Client: The target is a DUF3783 domain-containing protein from Coprococcus, possibly a single domain of it: MKRLMTVNLALEQKSAVQDICSDIGAECVDIQRKHYGMKVGSLCDTADISGCGDETGQTEDLSMDMLIFDGVSSKELDIFLERYKKTGLPAVRLKSVVTRSNREWTVQQLYSELAKEYLFYRMRGM

The starting binder is this nanobody: QVQLQESGGGLVQPGGSLRLSCAASGFTFGITLDSWVRQAPGEGREWVSAIMRSGSPPYYADSVKGRFTIARDNVKNTLYLLMDSLKSDDTAVYYCARFIENERTEEGTVIWGQGTQVTVSS

Computed backbone of the complex, before any changes:
């Protein structure tokens, strides 16, 4: 099953992503704060996540925009990126494909690693 | 205006320890990455360690892994670098730096401290 998970996208960005997901046959799923402690793999494998999650013990919000691609081919990813670029909307800062390794990470763990890499890249290029 | 001021540098023998501090004056809005960066005479800058405000494990350069520890005290608005098992190769000026990304505009800014000298010599 092809699934694209969205975190902290603006409404316009989410709408654009939903449209592109329809074109590539992927399900678009929005990740809420209650899901941040769940494993990425669990969110990929659960049909309806609306009743899932746990807000207990969370201490930090995730503030950056993120996309997580599950089951999307290289060609479909290229189509997505080109179509999104044509919208003229701001680029989504954090992007990852689901791997065997990162399926075992929580959304918060994946976000933290991507955010660190993104900020480090930005700082060193200045 | 936010300013960064390092302290804790000095002369130490090989195998010794130092703790560097970086006090930030003023409040920082946005997403931040705090770093320790060192530069030896005639060399380029080396990012020694970096830490986000929350959530993420710190970054360490391979040359310092297991010997250096970065920590951040959000109450005191202070960044630390604990340096153990110092070697002559660690001799450098150590700068703290804060990268700030504005959440709304995504503009990035780096604020640098003035640097503190660390010298490891017999």
């Amino acid at each position: 099953m092809k699934r694209l998970m969205t975190v902290n996208l603006a409404l316009e960005q989410k709408s654009a992503v939903q449209d592109i997901c329809s074109d590539i046959g992927a399900e678009c799923v929005d990740i809420q704060r209650k899901h941040y402690g769940m494993k990425v793999g669990s969110l990929c494998d659960t049909a309806d996540i609306s009743g899932c999650g746990d807000e207990t013990g969370q201490t930090e919000d995730l503030s950056m925009d993120m996309l997580i691609f599950d089951g999307v081919s290289s060609k479909e990813l290229d189509i997505f990126l080109e179509r999104y670029k044509k919208t003229g909307l701001p680029a989504v800062r954090l992007k990852s494909v689901v791997t065997r390794s990162n399926r075992e990470w929580t959304v918060q763990q994946l976000y933290s690693e991507l955010a660190k890499e993104y900020l480090f890249y930005r700082m060193r290029g200045m | 205006q936010v300013q960064l001021q390092e302290s804790g540098g000095g002369l130490v023998q090989p195998g010794g320890s130092l703790r560097l501090s970086c006090a930030a004056s003023g409040f920082t809005f946005g997403i931040t990455l705090d770093s320790w960066v060192r530069q030896a005479p005639g060399e380029g800058r080396e990012w020694v360690s970096a830490i986000m405000r929350s959530g993420s494990p710190p970054y360490y350069a391979d040359s310092v892994k297991g010997r250096f520890t970065i920590a951040r005290d959000n109450v005191k608005n202070t960044l630390y670098l604990l340096m153990d098992s110092l070697k002559s190769d660690d001799t450098a000026v150590y700068y703290c730096a804060r990268f700030i990304e504005n959440e709304r505009t995504e503009e990035g800014t780096v604020i640098w401290g003035q640097g503190t000298q660390v010298t490891v010599s017999s």

Where do they meet?

Consultant: Mostly along the target's C-terminal helix. Binder residues L33, W47, Y59, F99 and V110 gather around a hydrophobic patch of target L119, F120 and M123, while the binder's CDR3 loop reaches target R93 and R122. Numbering is sequential along each chain, with no antibody scheme. All structures and outcomes here are computed, not measured, so real binding may differ.

Client: The first variant combines S35->W and G108->Y. Binder S35 rests against target M123, and G108 only grazes target R122 and M126. What happens?

Consultant: It scores below the starting design, which remains the current lead. No reliable pose emerges, so the new contacts are unknown. Both mutations put bulky rings in place of tiny residues, and either could crowd the helix.

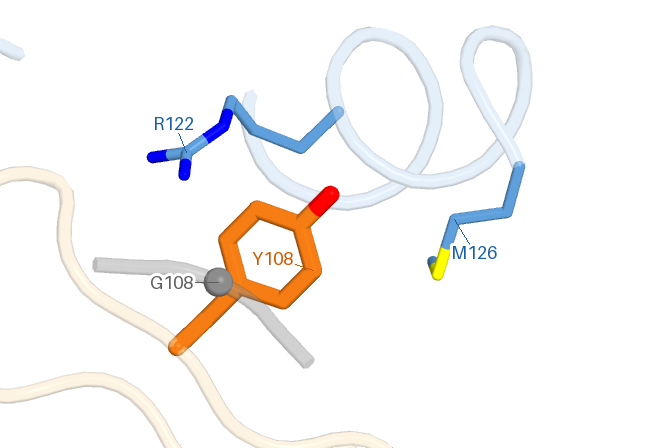
Binder G108->Y is shown near target R122 and M126, with the old residue in gray, the new one in orange and target residues in blue. Each close-up shows one of several predicted models, with close polar atoms joined by dashes; the text counts only contacts that most of the models share.

Client: What about E106->Y? In CDR3, E106 lies against target R93 and forms a salt bridge with it, but sits near the like charge of target D65. Its backbone hydrogen-bonds to target R122.

Consultant: The modelled interaction gets stronger, and this becomes the current lead. Y106 keeps the backbone bond and lies against target P90 and R93. Losing the repulsion from D65 and adding a broad ring probably outweigh the lost salt bridge.

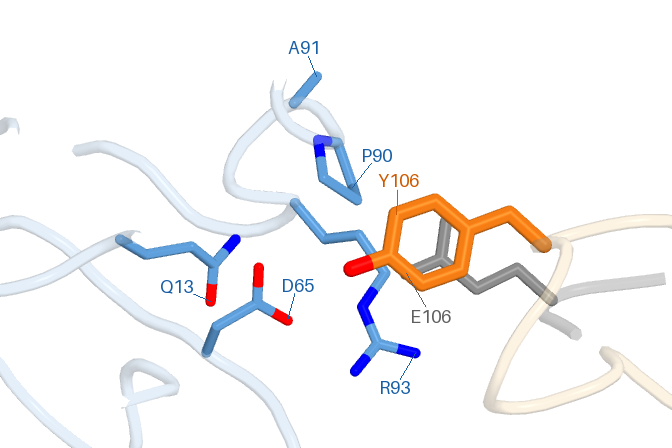
Binder E106->Y is shown with target Q13, D65, P90, A91 and R93.

Client: Suppose E101->D comes with Y106->G. Binder E101 forms salt bridges with target R93 and R122, and both touches and hydrogen-bonds to target Y118. Y106 leans on target P90 and R93.

Consultant: That variant scores below the current lead and cannot be placed with confidence. Aspartate keeps the charge but may lack the reach, while glycine gives up the ring's contacts. Either could be responsible.

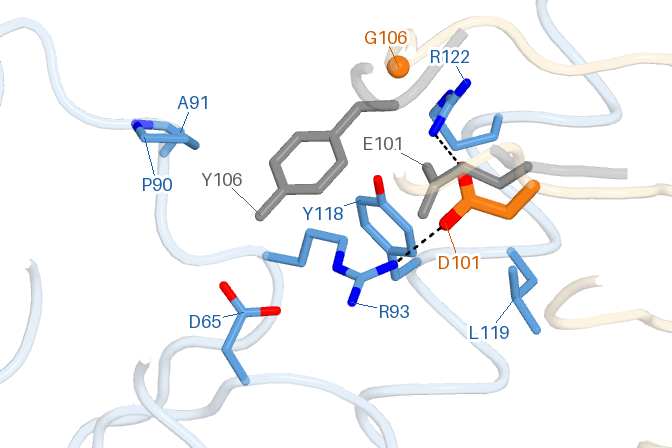
Binder E101->D and Y106->G are shown with target residues including P90, R93, Y118 and R122.

Client: How about Y59->D with Y106->E? Y59, in CDR2, contacts target F120, and Y106 still has its ring against target P90 and R93.

Consultant: The modelled interaction gets much weaker, with no dependable pose. Restoring E106 undoes the earlier gain, and a charged aspartate is probably a poor neighbor for the target's F120 ring, though that mutation is never seen alone.

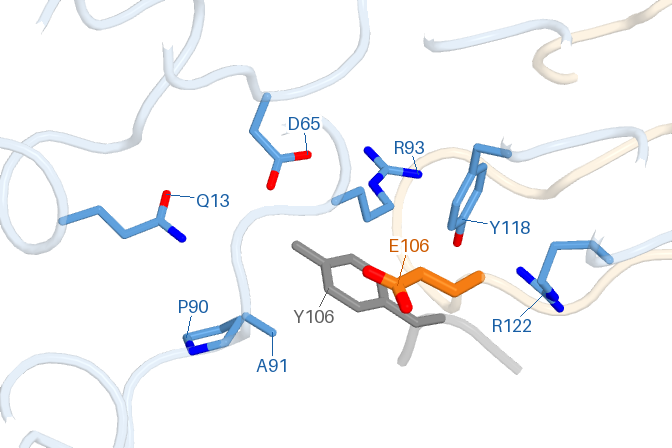
Binder Y106->E is shown with target residues including D65, P90 and R93.

Client: And Y106->Q with G108->M? That replaces the same ring, along with the glycine at the edge of target R122 and M126.

Consultant: This scores below the current lead, and its placement is uncertain. Glutamine offers less flat surface than tyrosine, and methionine may not fit where glycine sits, but the two effects cannot be separated.

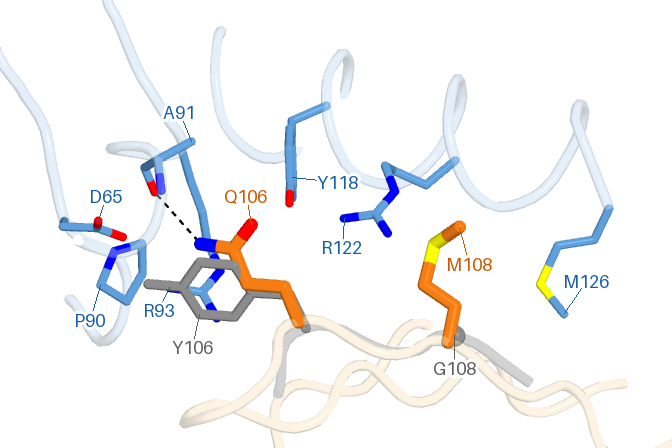
Binder Y106->Q and G108->M are shown with target residues including P90, R93, R122 and M126.

Client: Take F99->V with E101->Q. Binder F99 nestles among target L119, R122, M123 and M126, while E101 pairs with target R93 and R122.

Consultant: The variant scores far below the current lead. With no trustworthy pose, the explanation rests on chemistry: valine would fill less of the hydrophobic patch, and glutamine has glutamate's length without the charge needed for salt bridges.

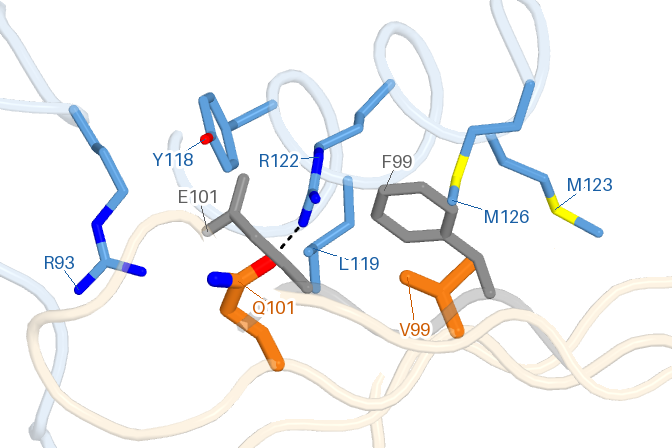
Binder F99->V and E101->Q are shown with target R93, Y118, L119, R122, M123 and M126.

Client: What does G108->V do alone, given that the glycine hardly meets target R122 and M126?

Consultant: It makes the modelled interaction much weaker and leaves no convincing pose. Here the loss belongs to one mutation. There may be no room for a side chain, or the loop may need backbone angles that glycine adopts most easily. Both ideas fit the tyrosine and methionine variants too. A residue can matter while making little contact.

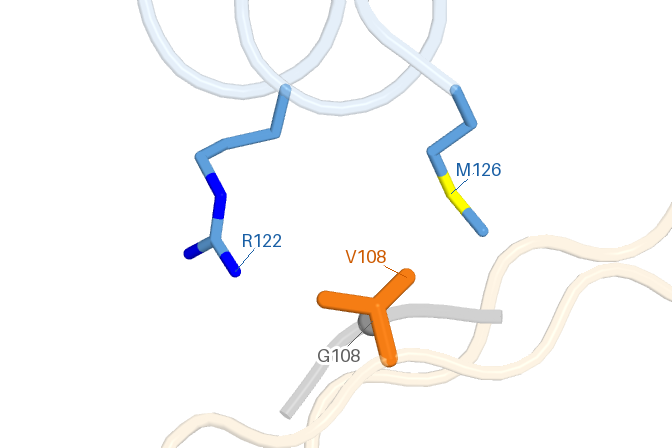
Binder G108->V is shown beside target R122 and M126.

Client: Consider E101->T with T109->V. Binder E101 engages target R93, Y118 and R122, whereas T109 just brushes target M126.

Consultant: This scores far below the current lead, with its pose unresolved. Threonine is short and neutral, so lost salt bridges are a plausible cause, although T109->V may contribute.

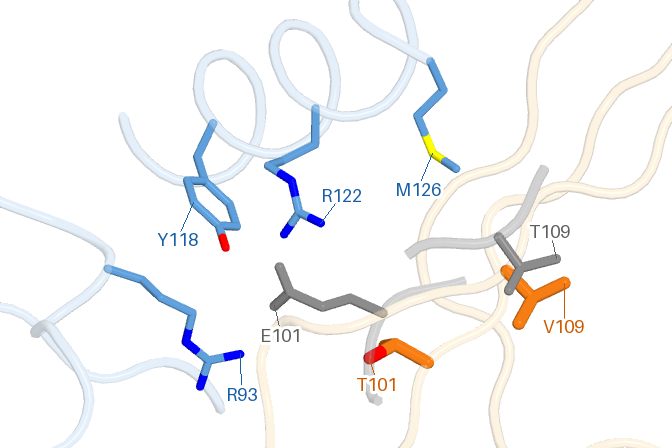
Binder E101->T and T109->V are shown with target R93, Y118, R122 and M126, with the variant laid onto the earlier design's pose.

Client: What about Y106->R with V110->I? Binder Y106 contacts target P90 and R93, and V110 sits against target M123 and M126.

Consultant: The modelled interaction gets stronger, and both mutations enter the current lead. R106 forms a salt bridge with target D65 and a hydrogen bond to the backbone of target A91. It keeps the backbone bond to target R122 and lies against target R93 despite their like charges. I110 has the same partners as valine did. Elsewhere, binder M52, S56 and E103 pick up contacts with target K116, S112 and S63, respectively. Pairing with D65 looks helpful, but the larger isoleucine could share the credit.

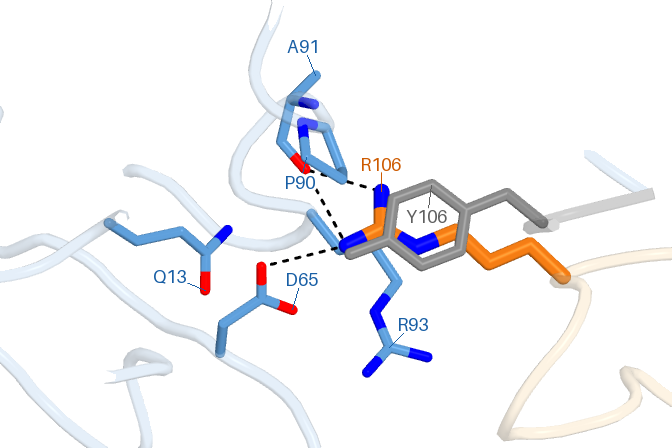
Binder Y106->R is shown with target Q13, D65, P90, A91 and R93.

Client: And R106->G alone? That removes the side chain reaching target D65, A91 and R93.

Consultant: It scores below the current lead. G106 retains only the backbone bond to target R122. Since I110 is still present, this suggests that the arginine's side-chain contacts have value of their own.

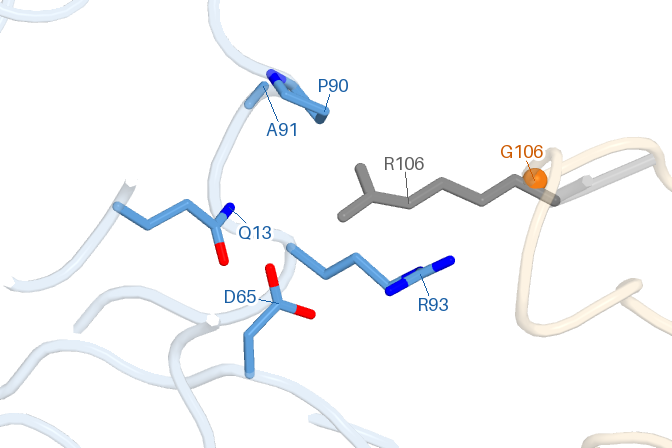
Binder R106->G is shown with target Q13, D65, P90, A91 and R93.

Client: Suppose that same R106->G is joined by E101->D, shortening the acid that bridges target R93 and R122.

Consultant: The modelled interaction gets much weaker than the current lead's, and no reliable pose remains. The drop exceeds that of R106->G alone, which points to an added cost from aspartate. Position 101 apparently needs reach as well as charge.

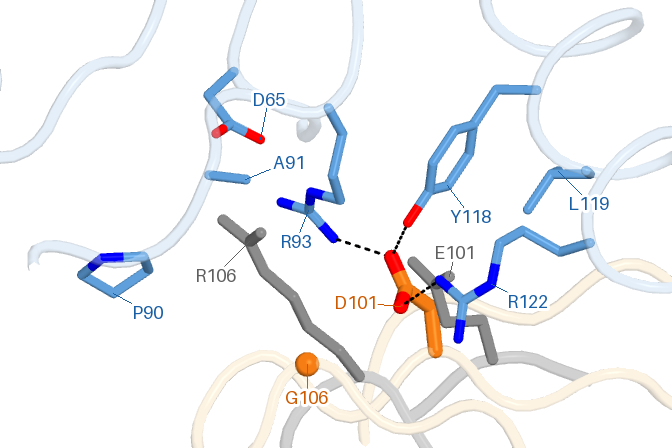
Binder E101->D and R106->G are shown with target residues including D65, R93, Y118 and R122.

Client: In CDR2, what comes of P57->V with P58->A? The backbone of P57 hydrogen-bonds to target K116, which P58 scarcely reaches.

Consultant: The variant scores above the current lead and replaces it. V57 keeps the backbone bond, and A58 now rests against target K116. Binder S56 loses its packing against target S112, and binder E103 its hydrogen bond to target S63. Removing the rigid prolines may let the loop settle around the lysine, but neither mutation is isolated.

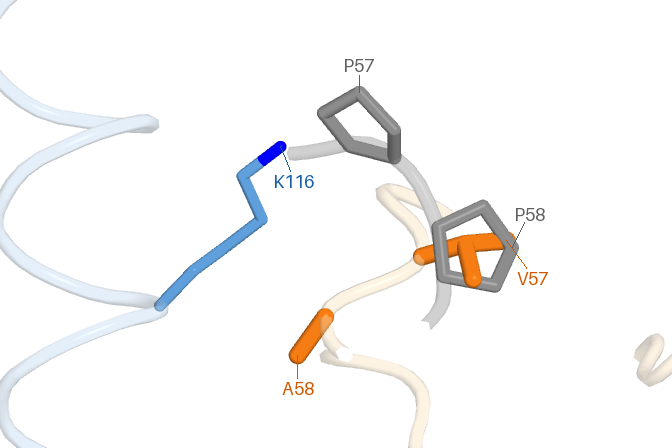
Binder P57->V and P58->A are shown at target K116, with the old binder laid onto the new pose.

Client: How does S35->G with E101->F fare? Binder S35 touches target M123, and E101 holds target R93, Y118 and R122.

Consultant: It scores far below the current lead. G35 makes no consistent contact, and F101 lies against target Y118 and L119 without the salt bridges or hydrogen bond. Binder I31 also loses target M64, and binder M52 loses target A115. Hydrophobic contact seems a poor substitute for the charged network, though the glycine may hurt too.

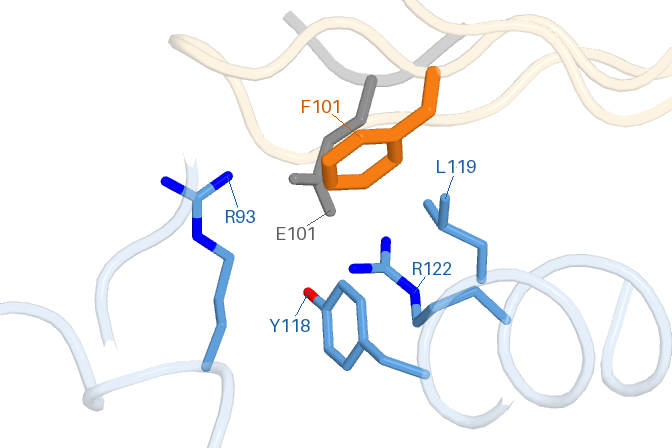
Binder E101->F is shown with target R93, Y118, L119 and R122.

Client: What about M52->Y? This CDR2 methionine lies across target A115, K116 and L119.

Consultant: The modelled interaction gets much weaker. Y52 touches the same residues and even hydrogen-bonds to the backbone of target A115 and K116, but binder V57 and A58 both lose their hold on K116. The stiff ring may displace the neighboring loop, so that local gains cost contacts elsewhere.

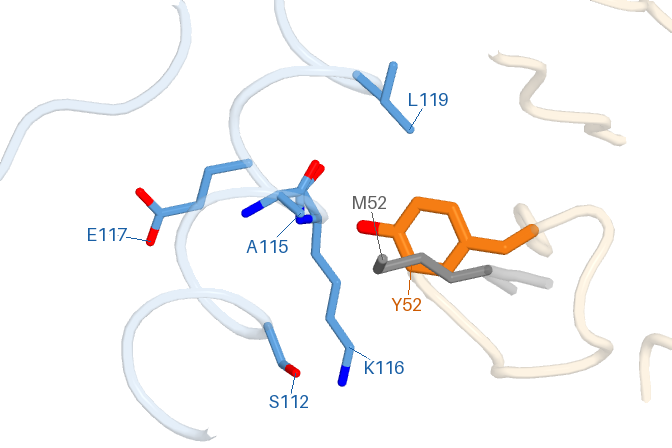
Binder M52->Y is shown with target S112, A115, K116, E117 and L119.

Client: And T32->S with E103->S? T32 in CDR1 makes only glancing contact with target L119, as E103 in CDR3 does with target S63.

Consultant: The variant scores about level with the current lead, so neither mutation is kept. S32 still skims target L119, and S103 lightly meets target R93. Both positions seem peripheral, at least for these substitutions.

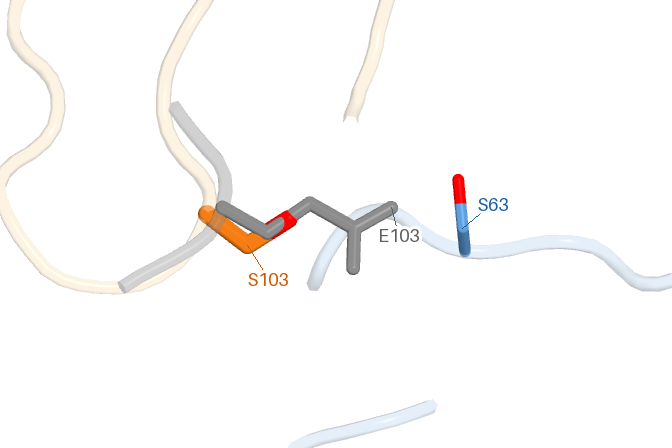
Binder E103->S is shown near target S63.

Client: Which design comes out best overall?

Consultant: The one carrying P57->V, P58->A, E106->R and V110->I. It scores far above the starting design, although its predicted interface is only moderately confident. Its sequence is: QVQLQESGGGLVQPGGSLRLSCAASGFTFGITLDSWVRQAPGEGREWVSAIMRSGSVAYYADSVKGRFTIARDNVKNTLYLLMDSLKSDDTAVYYCARFIENERTREGTIIWGQGTQVTVSS

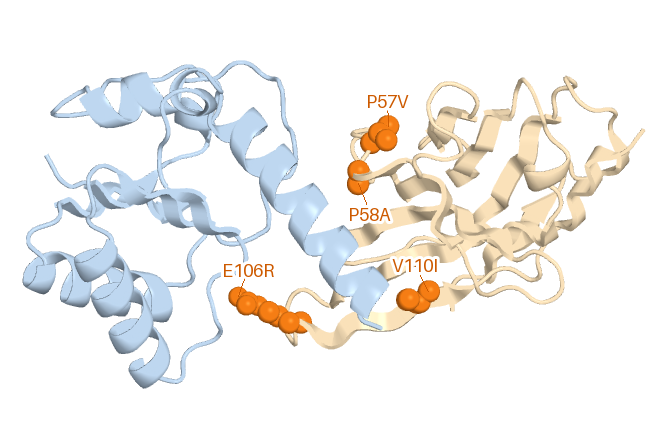
The whole final complex is shown with the target in pale blue, the binder in pale orange and side chains that differ from the start as orange spheres.

Client: So what does this target want from a binder?

Consultant: The predictions favor hydrophobic and aromatic cover over target L119, F120, M123 and M126, supplied by binder L33, W47, Y59, F99 and I110, though their individual roles are inferred mainly from contacts. Beside that patch, they favor glutamate at binder position 101, long enough to bridge target R93 and R122. At binder 106, tyrosine improves on glutamate, and the best design has an arginine reaching target D65. Around target K116, they favor flexible methionine at binder 52, with valine and alanine together at 57 and 58.

They argue against a side chain larger than glycine's at binder 108, tyrosine at 52, and glutamate or glycine at 106. Replacing binder E101 also looks unwise, since every variant that shortens or neutralizes it has a weaker modelled interaction, albeit always alongside another mutation.